The target is the uromodulin-like protein from Watersipora subatra.

Target sequence: MSGMHLLTLLSLTHVLLASSDRQGQRIECQKAVELTEAWRAGPDGSKVRPGGPYSFRGWGCDLNRQLQWFRFSGDAGNRMRDTCPPMYSCGAMMPMWTDQPPPSEVGVKKRINVYESWSPGHVCKFFAKPVEVIRCSHDTEHDLVYRNYGARSNQCYQTFCGMH

Starting minibinder: MKKEVYVLKIGDDIIIDFVIKGDDGRAMINFEVEPDGSVELLAIGFKSKDGNSKYIVMELDSEKAKEIIKKLLNDKEYVKKIYEDAKKLLEE

Modelled complex:
């Protein structure tokens, strides 16, 4: 009993010291912009041309989101879409989605692949772009922020698809 | 070489996607038909069997776009030409 008591005490001490180094909110979670537009999570086959900067023929463009932290909220859902959208969904010619899960641990920055879809041409992963994702809390199931870490492009035919 | 045609309705518009499957991958050519009947070529892409891909987005006037559709439908040598031209996108 004495030996187990001592080992238990030492184990708790190491756990507490490690935990204290990870306290505090990620600044990325605090300063992330909200993507709230319903067209990001609209039904497949709906045609919504949101326009905006760098728009081509009125289709959406998230070029201004490079290196910017953002989250989905409101009518856009609460996370990035995890099924392959057809082209011209989510307000864009080349809608973006991911098949990789966010980190389970709060505050861990994970790099995932986000894909541009050319469906129905049967290429759901036409391009793969790196995106960073952080779980901000466990207060809700999908308290997530994202950042496009990929190379900048002067062509912009893509939006991030949301989902509920 | 196998040619497939996919038609998708997006709102009031019709999207036509030609897929040309060859030995080295597939070429994709995408058109939009507006409610007024005008046709535009929107994108040409290639995805190789080894995973490389590239596309360009372009806009041609409606008469040129309709001419390309007619050739894609009726001219096997033109289909082969478009496949090889799309494949060359990967050389950039």
């Amino acid at each position: 009993m004495s030996g187990m008591h001592l080992l238990t005490l030492l184990s708790l001490t190491h756990v507490l010291l490690a935990s204290s180094d990870r306290q505090g909110q990620r600044i990325e979670c605090q300063k992330a912009v909200e993507l709230t537009e319903a067209w990001r999570a609209g039904p497949d086959g709906s045609k919504v041309r949101p326009g905006g900067p760098y728009s081509f023929r009125g289709w959406g463009c998230d070029l201004n989101r490079q290196l910017q932290w953002f989250r989905f909220s409101g009518d856009a859902g609460n996370r990035m879409r995890d099924t392959c959208p057809p082209m011209y969904s989510c307000g864009a010619m080349m809608p973006m989605w991911t098949d990789q899960p966010p980190p389970s641990e709060v505050g861990v920055k994970k790099r995932i692949n986000v894909y541009e879809s050319w469906s129905p041409g049967h290429v759901c992963k036409f391009f793969a772009k790196p995106v960073e994702v952080i779980r901000c809390s466990h207060d809700t199931e999908h308290d997530l922020v994202y950042r496009n870490y990929g190379a900048r492009s002067n062509q912009c035919y893509q939006t991030f698809c949301g989902m509920h | 070489m196998k040619k497939e045609v996919y038609v998708l309705k997006i709102g009031d518009d019709i999207i036509i996607d030609f897929v040309i499957k060859g030995d080295d991958g597939r070429a994709m050519i995408n058109f939009e038909v507006e409610p007024d009947g005008s046709v535009e070529l929107l994108a040409i892409g290639f995805k190789s069997k080894d995973g490389n891909s590239k596309y360009i987005v372009m806009e041609l006037d409606s008469e040129k776009a309709k001419e390309i559709i007619k050739k894609l439908l009726n001219d096997k040598e033109y289909v082969k030409k478009i496949y090889e031209d799309a494949k060359k996108l990967l050389e950039e």

All structures and binding effects here are model predictions, so experiments might show something different.

## Variant 1: V57H

V57H made the binder much less likely to bind, by the model. The valine, on the binder's fifth strand, had rested against target F56, M93 and Y157, and with histidine there no reliable complex was predicted. A larger, polar ring probably suited this greasy patch poorly.

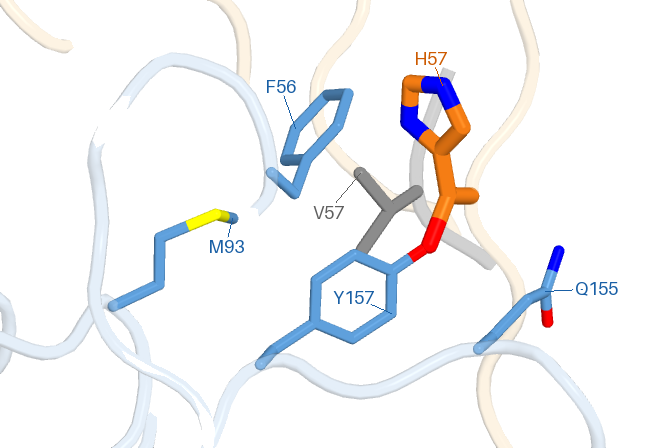
V57H near target F56, M93 and Y157, with the old side chain gray, the new one orange and target residues blue. In every panel, a dashed line is a polar contact in that particular model; the description keeps to bonds found in a majority of the models.

## Variant 2: M28K

With M28K, the design was expected to be a far weaker binder than the start. M28, on the third strand, had lain against target W118, V123 and F126. The model could not place the variant with confidence, plausibly because lysine brought a charge into a hydrophobic cluster.

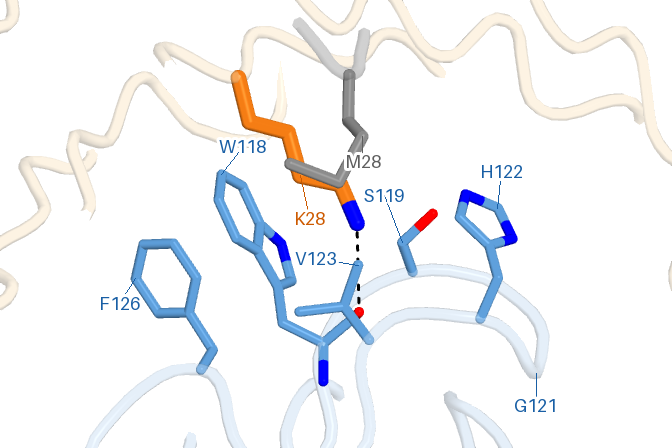
M28K with target W118, V123 and F126.

## Variant 3: N30R

N30R also sharply lowered the modelled likelihood of binding. The third-strand asparagine had fitted among target M87, Y88 and W118 and hydrogen-bonded to Y88. No dependable arrangement emerged with arginine, which may have been too long and too charged for that space.

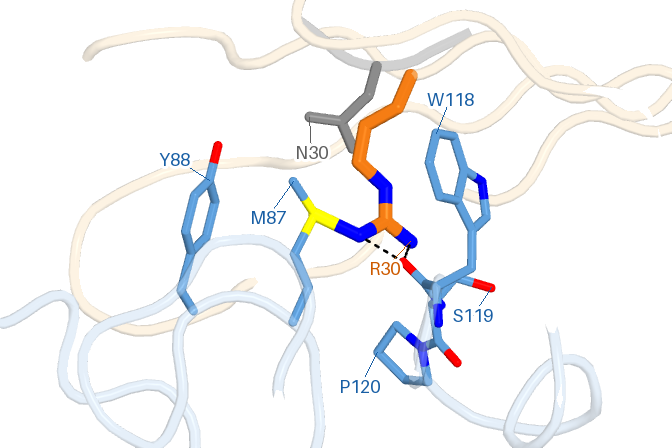
N30R with target M87, Y88 and W118.

## Variant 4: K47L

The K47L variant was expected to bind more weakly than the starting design. Binder K47, on the fourth strand, had touched target V123 and hydrogen-bonded to the backbone of target K125 and F126. Leucine has no amino group to donate those bonds, which may be why the binding mode became uncertain.

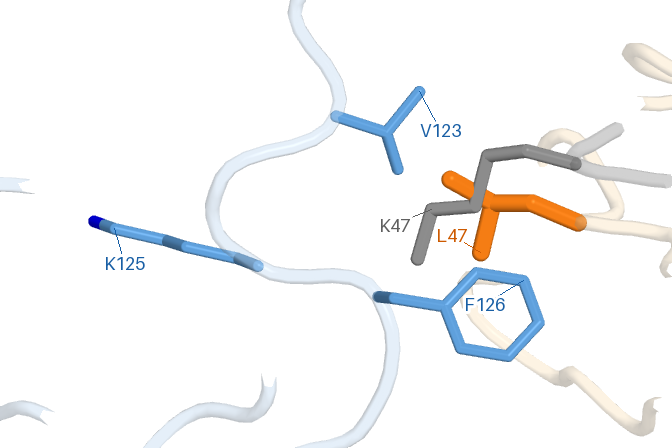
Binder K47L beside target V123, K125 and F126.

## Variant 5: D17V, E32W, S53Y, Y55V

Together, D17V, E32W, S53Y and Y55V left the design less likely to bind, by the model. Binder D17 had hydrogen-bonded to target W118, E32 had paired with target K47 and R49, and S53 had bonded to the backbone of target F126. Binder Y55 had touched target M94, W118, F126, F127 and Y157 while hydrogen-bonding to E116 and Q158.

The replacements changed both size and polarity across the sheet, and no trustworthy complex resulted. The loss could not be assigned to any one of them.

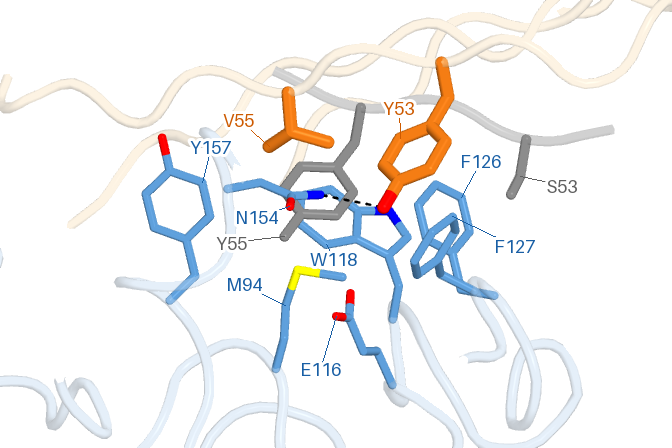
Y55V and S53Y with target M94, E116, W118, F126, F127 and Y157.

## Variant 6: E59D

A weaker binder was predicted for E59D. In the loop after the fifth strand, the glutamate had leaned on target F56 and R57 and formed a salt bridge with the arginine. Aspartate kept the charge, yet the model was unsure where the variant sat. The shorter side chain perhaps could not reach as well.

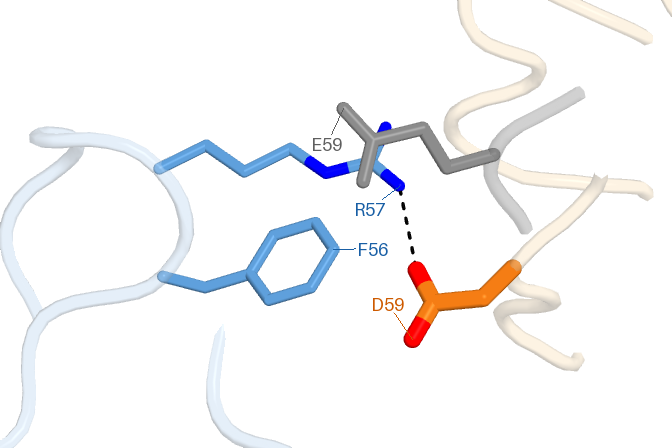
Binder E59D next to target F56 and R57.

## Variant 7: K9V, E32A, A43R, V57E

The combination of K9V, E32A, A43R and V57E reduced the predicted chance of binding. Binder K9 had only grazed target G45, but E32A removed the partner of target K47 and R49. A43R put a long, charged residue where alanine had met target W118, and V57E brought an acid to the patch around target F56. Any of these could have contributed to the lack of a well-defined complex.

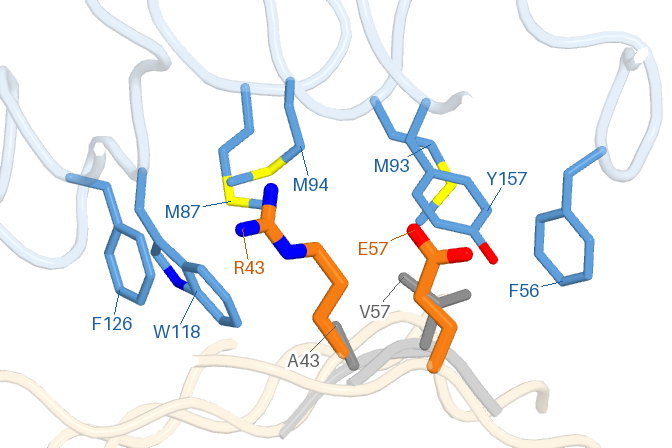
V57E and A43R, with the variant laid onto the earlier design's pose, near target F56, M93, W118 and Y157.

## Variant 8: G45L

By the model, G45L was far less likely to bind than the start. This binder glycine, on the fourth strand, had only brushed target W118 and F126, and the leucine variant had no convincing docked structure. The absence of a side chain may have been what left room for those rings.

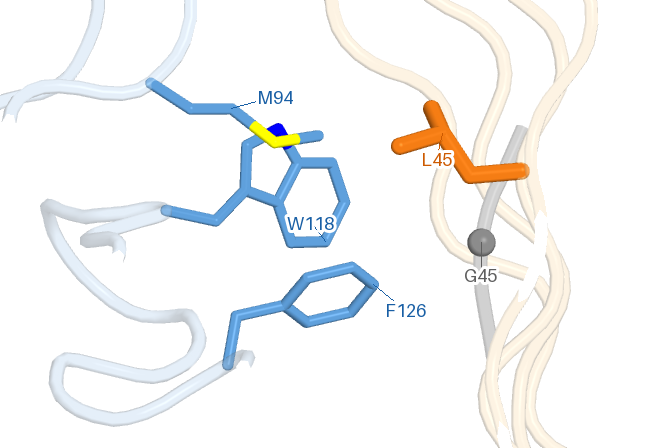
Binder G45L with target M94, W118 and F126.

## Variant 9: F46H

F46H was expected to weaken binding. Binder F46 had made only marginal contact with target F126, so the interface did not explain why the variant's placement became unreliable. The phenylalanine may instead have supported the binder's own fold.

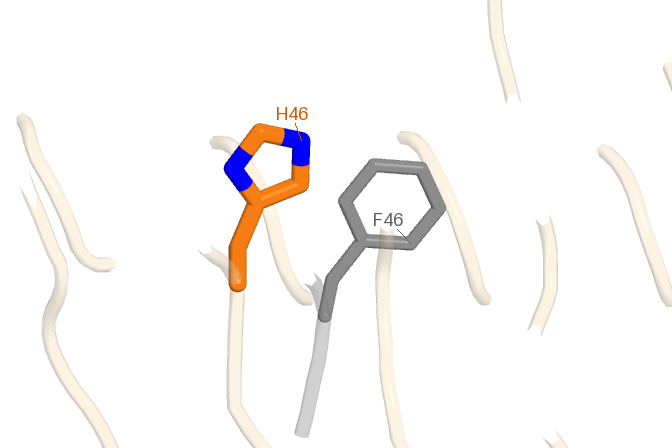
Binder F46H, with no target residue close enough to be drawn.

## Variant 10: I10S, D13N, I15Q, N30D

Combining I10S, D13N, I15Q and N30D gave a much weaker predicted binder, so the starting sequence remained the best design so far. Binder I10 had covered target G45, K47 and Y88, with I15 also against Y88, and D13 had formed salt bridges with target K47 and R49.

The variant made both isoleucines polar, neutralized D13 and put a charge at position 30, also beside target Y88. The model found no firm binding mode, possibly because this region had lost both hydrophobic cover and charge pairing.

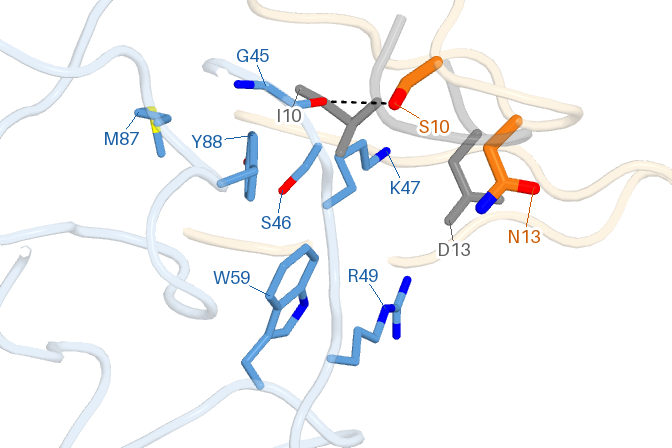
I10S and D13N with target G45, K47, R49 and Y88.

## Variant 11: Y6H, D17N, M28L, Y55K

With Y6H, D17N, M28L and Y55K, the design was much more likely to bind, by the model, and it became the best design so far.

Binder K55 formed a salt bridge with target E116, replacing the tyrosine's hydrogen bond, and still lay along target W118 and F126. Lysine can suit such a site because its hydrocarbon stem covers aromatic rings while its tip reaches an acid. Binder L28 kept methionine's contacts with target W118, V123 and F126, using a less flexible side chain.

Binder H6 stayed on target P120 but lost H122, and N17 gave up the hydrogen bond to target W118. Elsewhere, binder G11 lost its backbone bond to target G45, D13 no longer packed against target K47, and V57 left target M93. The new salt bridge was a plausible source of the gain, but none of these substitutions was tested alone. All four were carried forward.

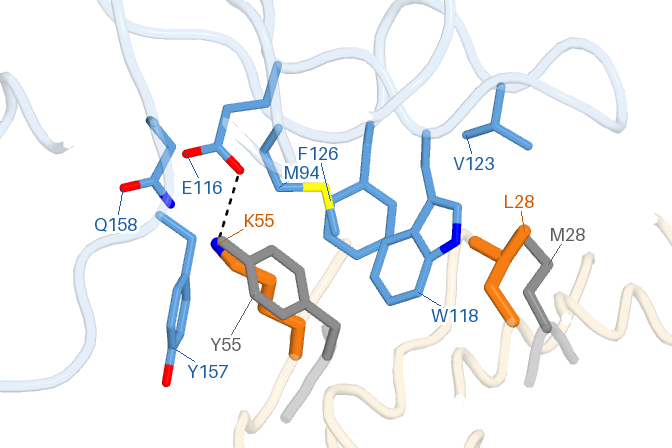
Y55K and M28L with target E116, W118, V123 and F126.

## Variant 12: I10T, N30A, A43I, E59Y

Adding I10T, N30A, A43I and E59Y produced what was expected to be a far weaker binder than variant 11. Binder T10 lost the isoleucine's contacts with target W59 and Y88, A30 could not hydrogen-bond to Y88, and Y59 exchanged a salt bridge with target R57 for a hydrogen bond and packing. Binder E32 and E34, which paired with that arginine in variant 11, let go too.

Binder I43 reached target M93 and M94 as well as W118, and L41 gained M93. That extra packing apparently did not offset the looser hold on target Y88 and R57.

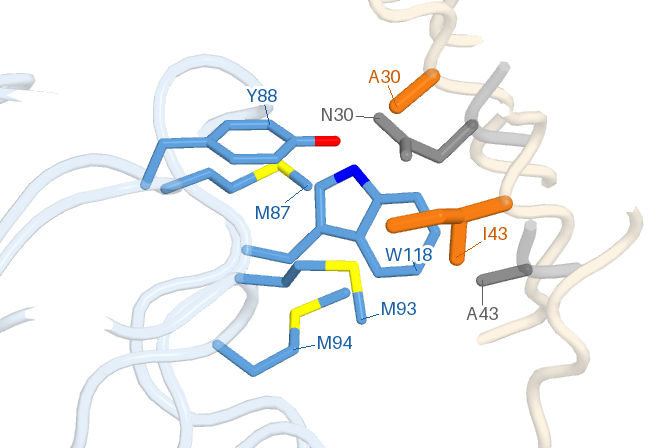
A43I and N30A with target M87, Y88, M93, M94 and W118.

## Variant 13: K47V

On its own, K47V caused a large drop in the modelled likelihood of binding. Valine still touched target V123 and F126, but the hydrogen bonds to the backbone of target K125 and F126 were gone. Together with K47L, this suggested that the binder lysine's amino group mattered and that packing alone could not replace it.

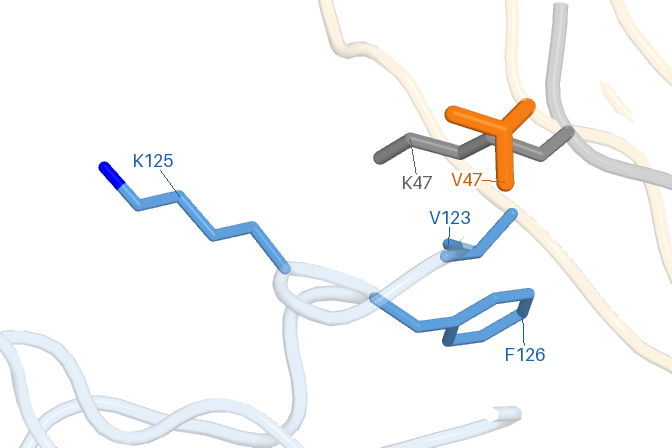
Binder K47V beside target V123, K125 and F126.

## Variant 14: H6Y, I15F, A43L, I56K

The variant carrying H6Y, I15F, A43L and I56K was about as likely to bind as variant 11, by the model, and was not kept. Binder Y6 added target G121 to its contact with P120, F15 added target K47 to Y88, and L43 added target M94 to W118. Binder position 56 made no consistent contact with either side chain.

Binder N17 gained a hydrogen bond to the backbone of target P120, while E32 and E34 lost their salt bridges to target R57. Gains and losses may have cancelled.

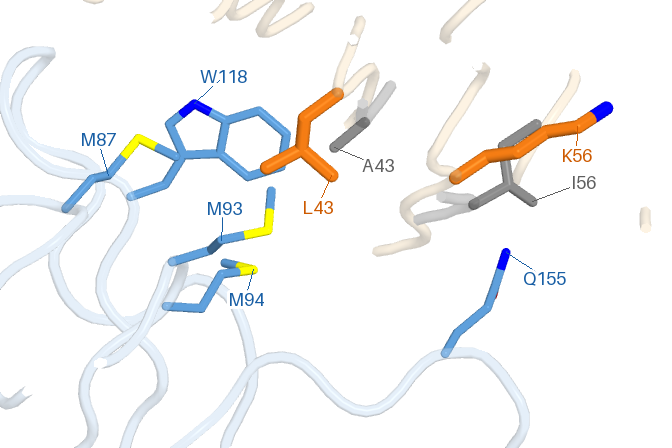
A43L and I56K with target M87, M93, M94 and W118.

## Variant 15: I29M

I29M was predicted to bind more weakly than the best design so far. Both side chains scarcely reached target W118, so the effect was probably indirect, perhaps through a shift in the third strand. Binder E32 and E34 lost target R57, and binder K47 slipped off target V123. New contacts from binder D13 and E32 to target K47 apparently did not compensate.

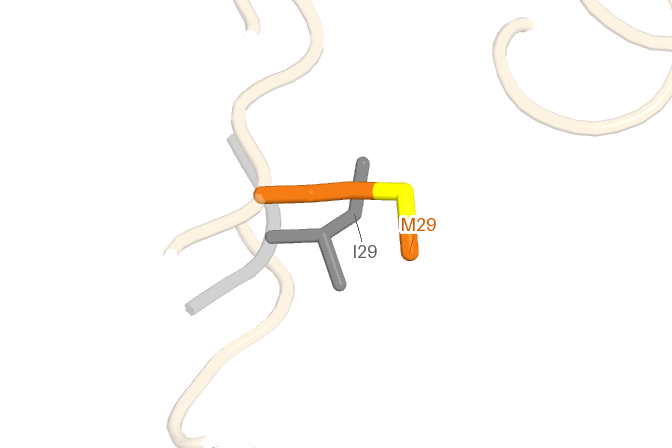
Binder I29M, with no target residue near enough to be shown.

## Variant 16: I15F

Made alone, I15F was expected to give a stronger binder than variant 11, and it was kept. The second-strand isoleucine had touched target Y88, whereas phenylalanine spanned both Y88 and target W59. Binder L8 and N17 also settled against Y88, with N17 hydrogen-bonding to it as N30 stopped doing so.

The broad ring probably filled this aromatic site better. Its benefit may have been masked in variant 14 by the accompanying substitutions.

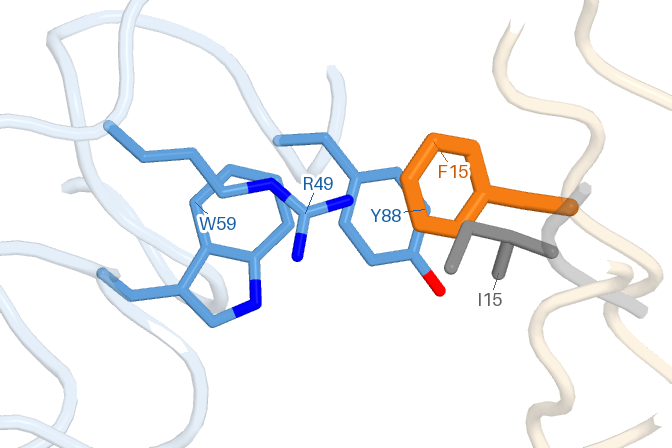
I15F with target R49, W59 and Y88.

## What the target wants from a binder

Variant 16 was the best design overall, carrying Y6H, I15F, D17N, M28L and Y55K. It had a confidently modelled interface and was expected to be a much stronger binder than the start.

Final sequence: MKKEVHVLKIGDDIFINFVIKGDDGRALINFEVEPDGSVELLAIGFKSKDGNSKKIVMELDSEKAKEIIKKLLNDKEYVKKIYEDAKKLLEE

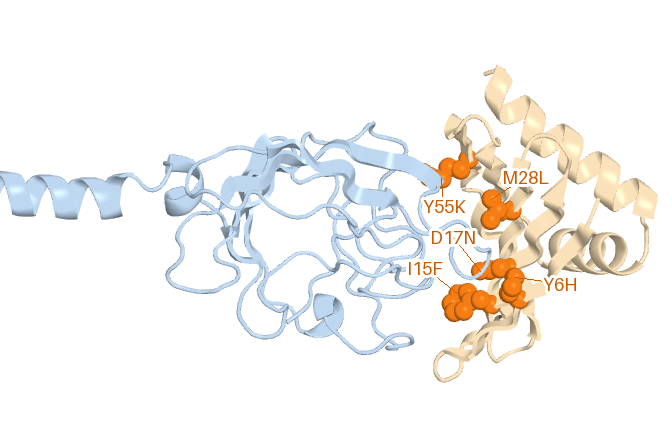
The whole final complex, with the target pale blue, the binder pale orange and side chains that differ from the start as orange spheres.

The predictions favored hydrophobic cover for the target's exposed aromatic residues. Around target Y88 and W59, that meant phenylalanine at binder position 15, supported by L8, I10, L42 and a hydrogen bond from N17. Around target W118 and F126, it meant a nonpolar residue such as leucine at 28 and glycine at 45. Valine at 57 suited target F56 and Y157.

They favored charge where it had a partner. Binder K47 bonded to the backbone of target K125 and F126, and K55, introduced as part of a group, paired with target E116. Binder D13, E32, E34 and E40 met target R49 and R57, and glutamate was preferred to aspartate at binder position 59.

The substitutions to avoid, by the model, were lysine at binder position 28, arginine at 30, leucine at 45, histidine at 57 and aliphatic replacements for K47. Binder I29 and F46 were also best left alone, even though they hardly contacted the target.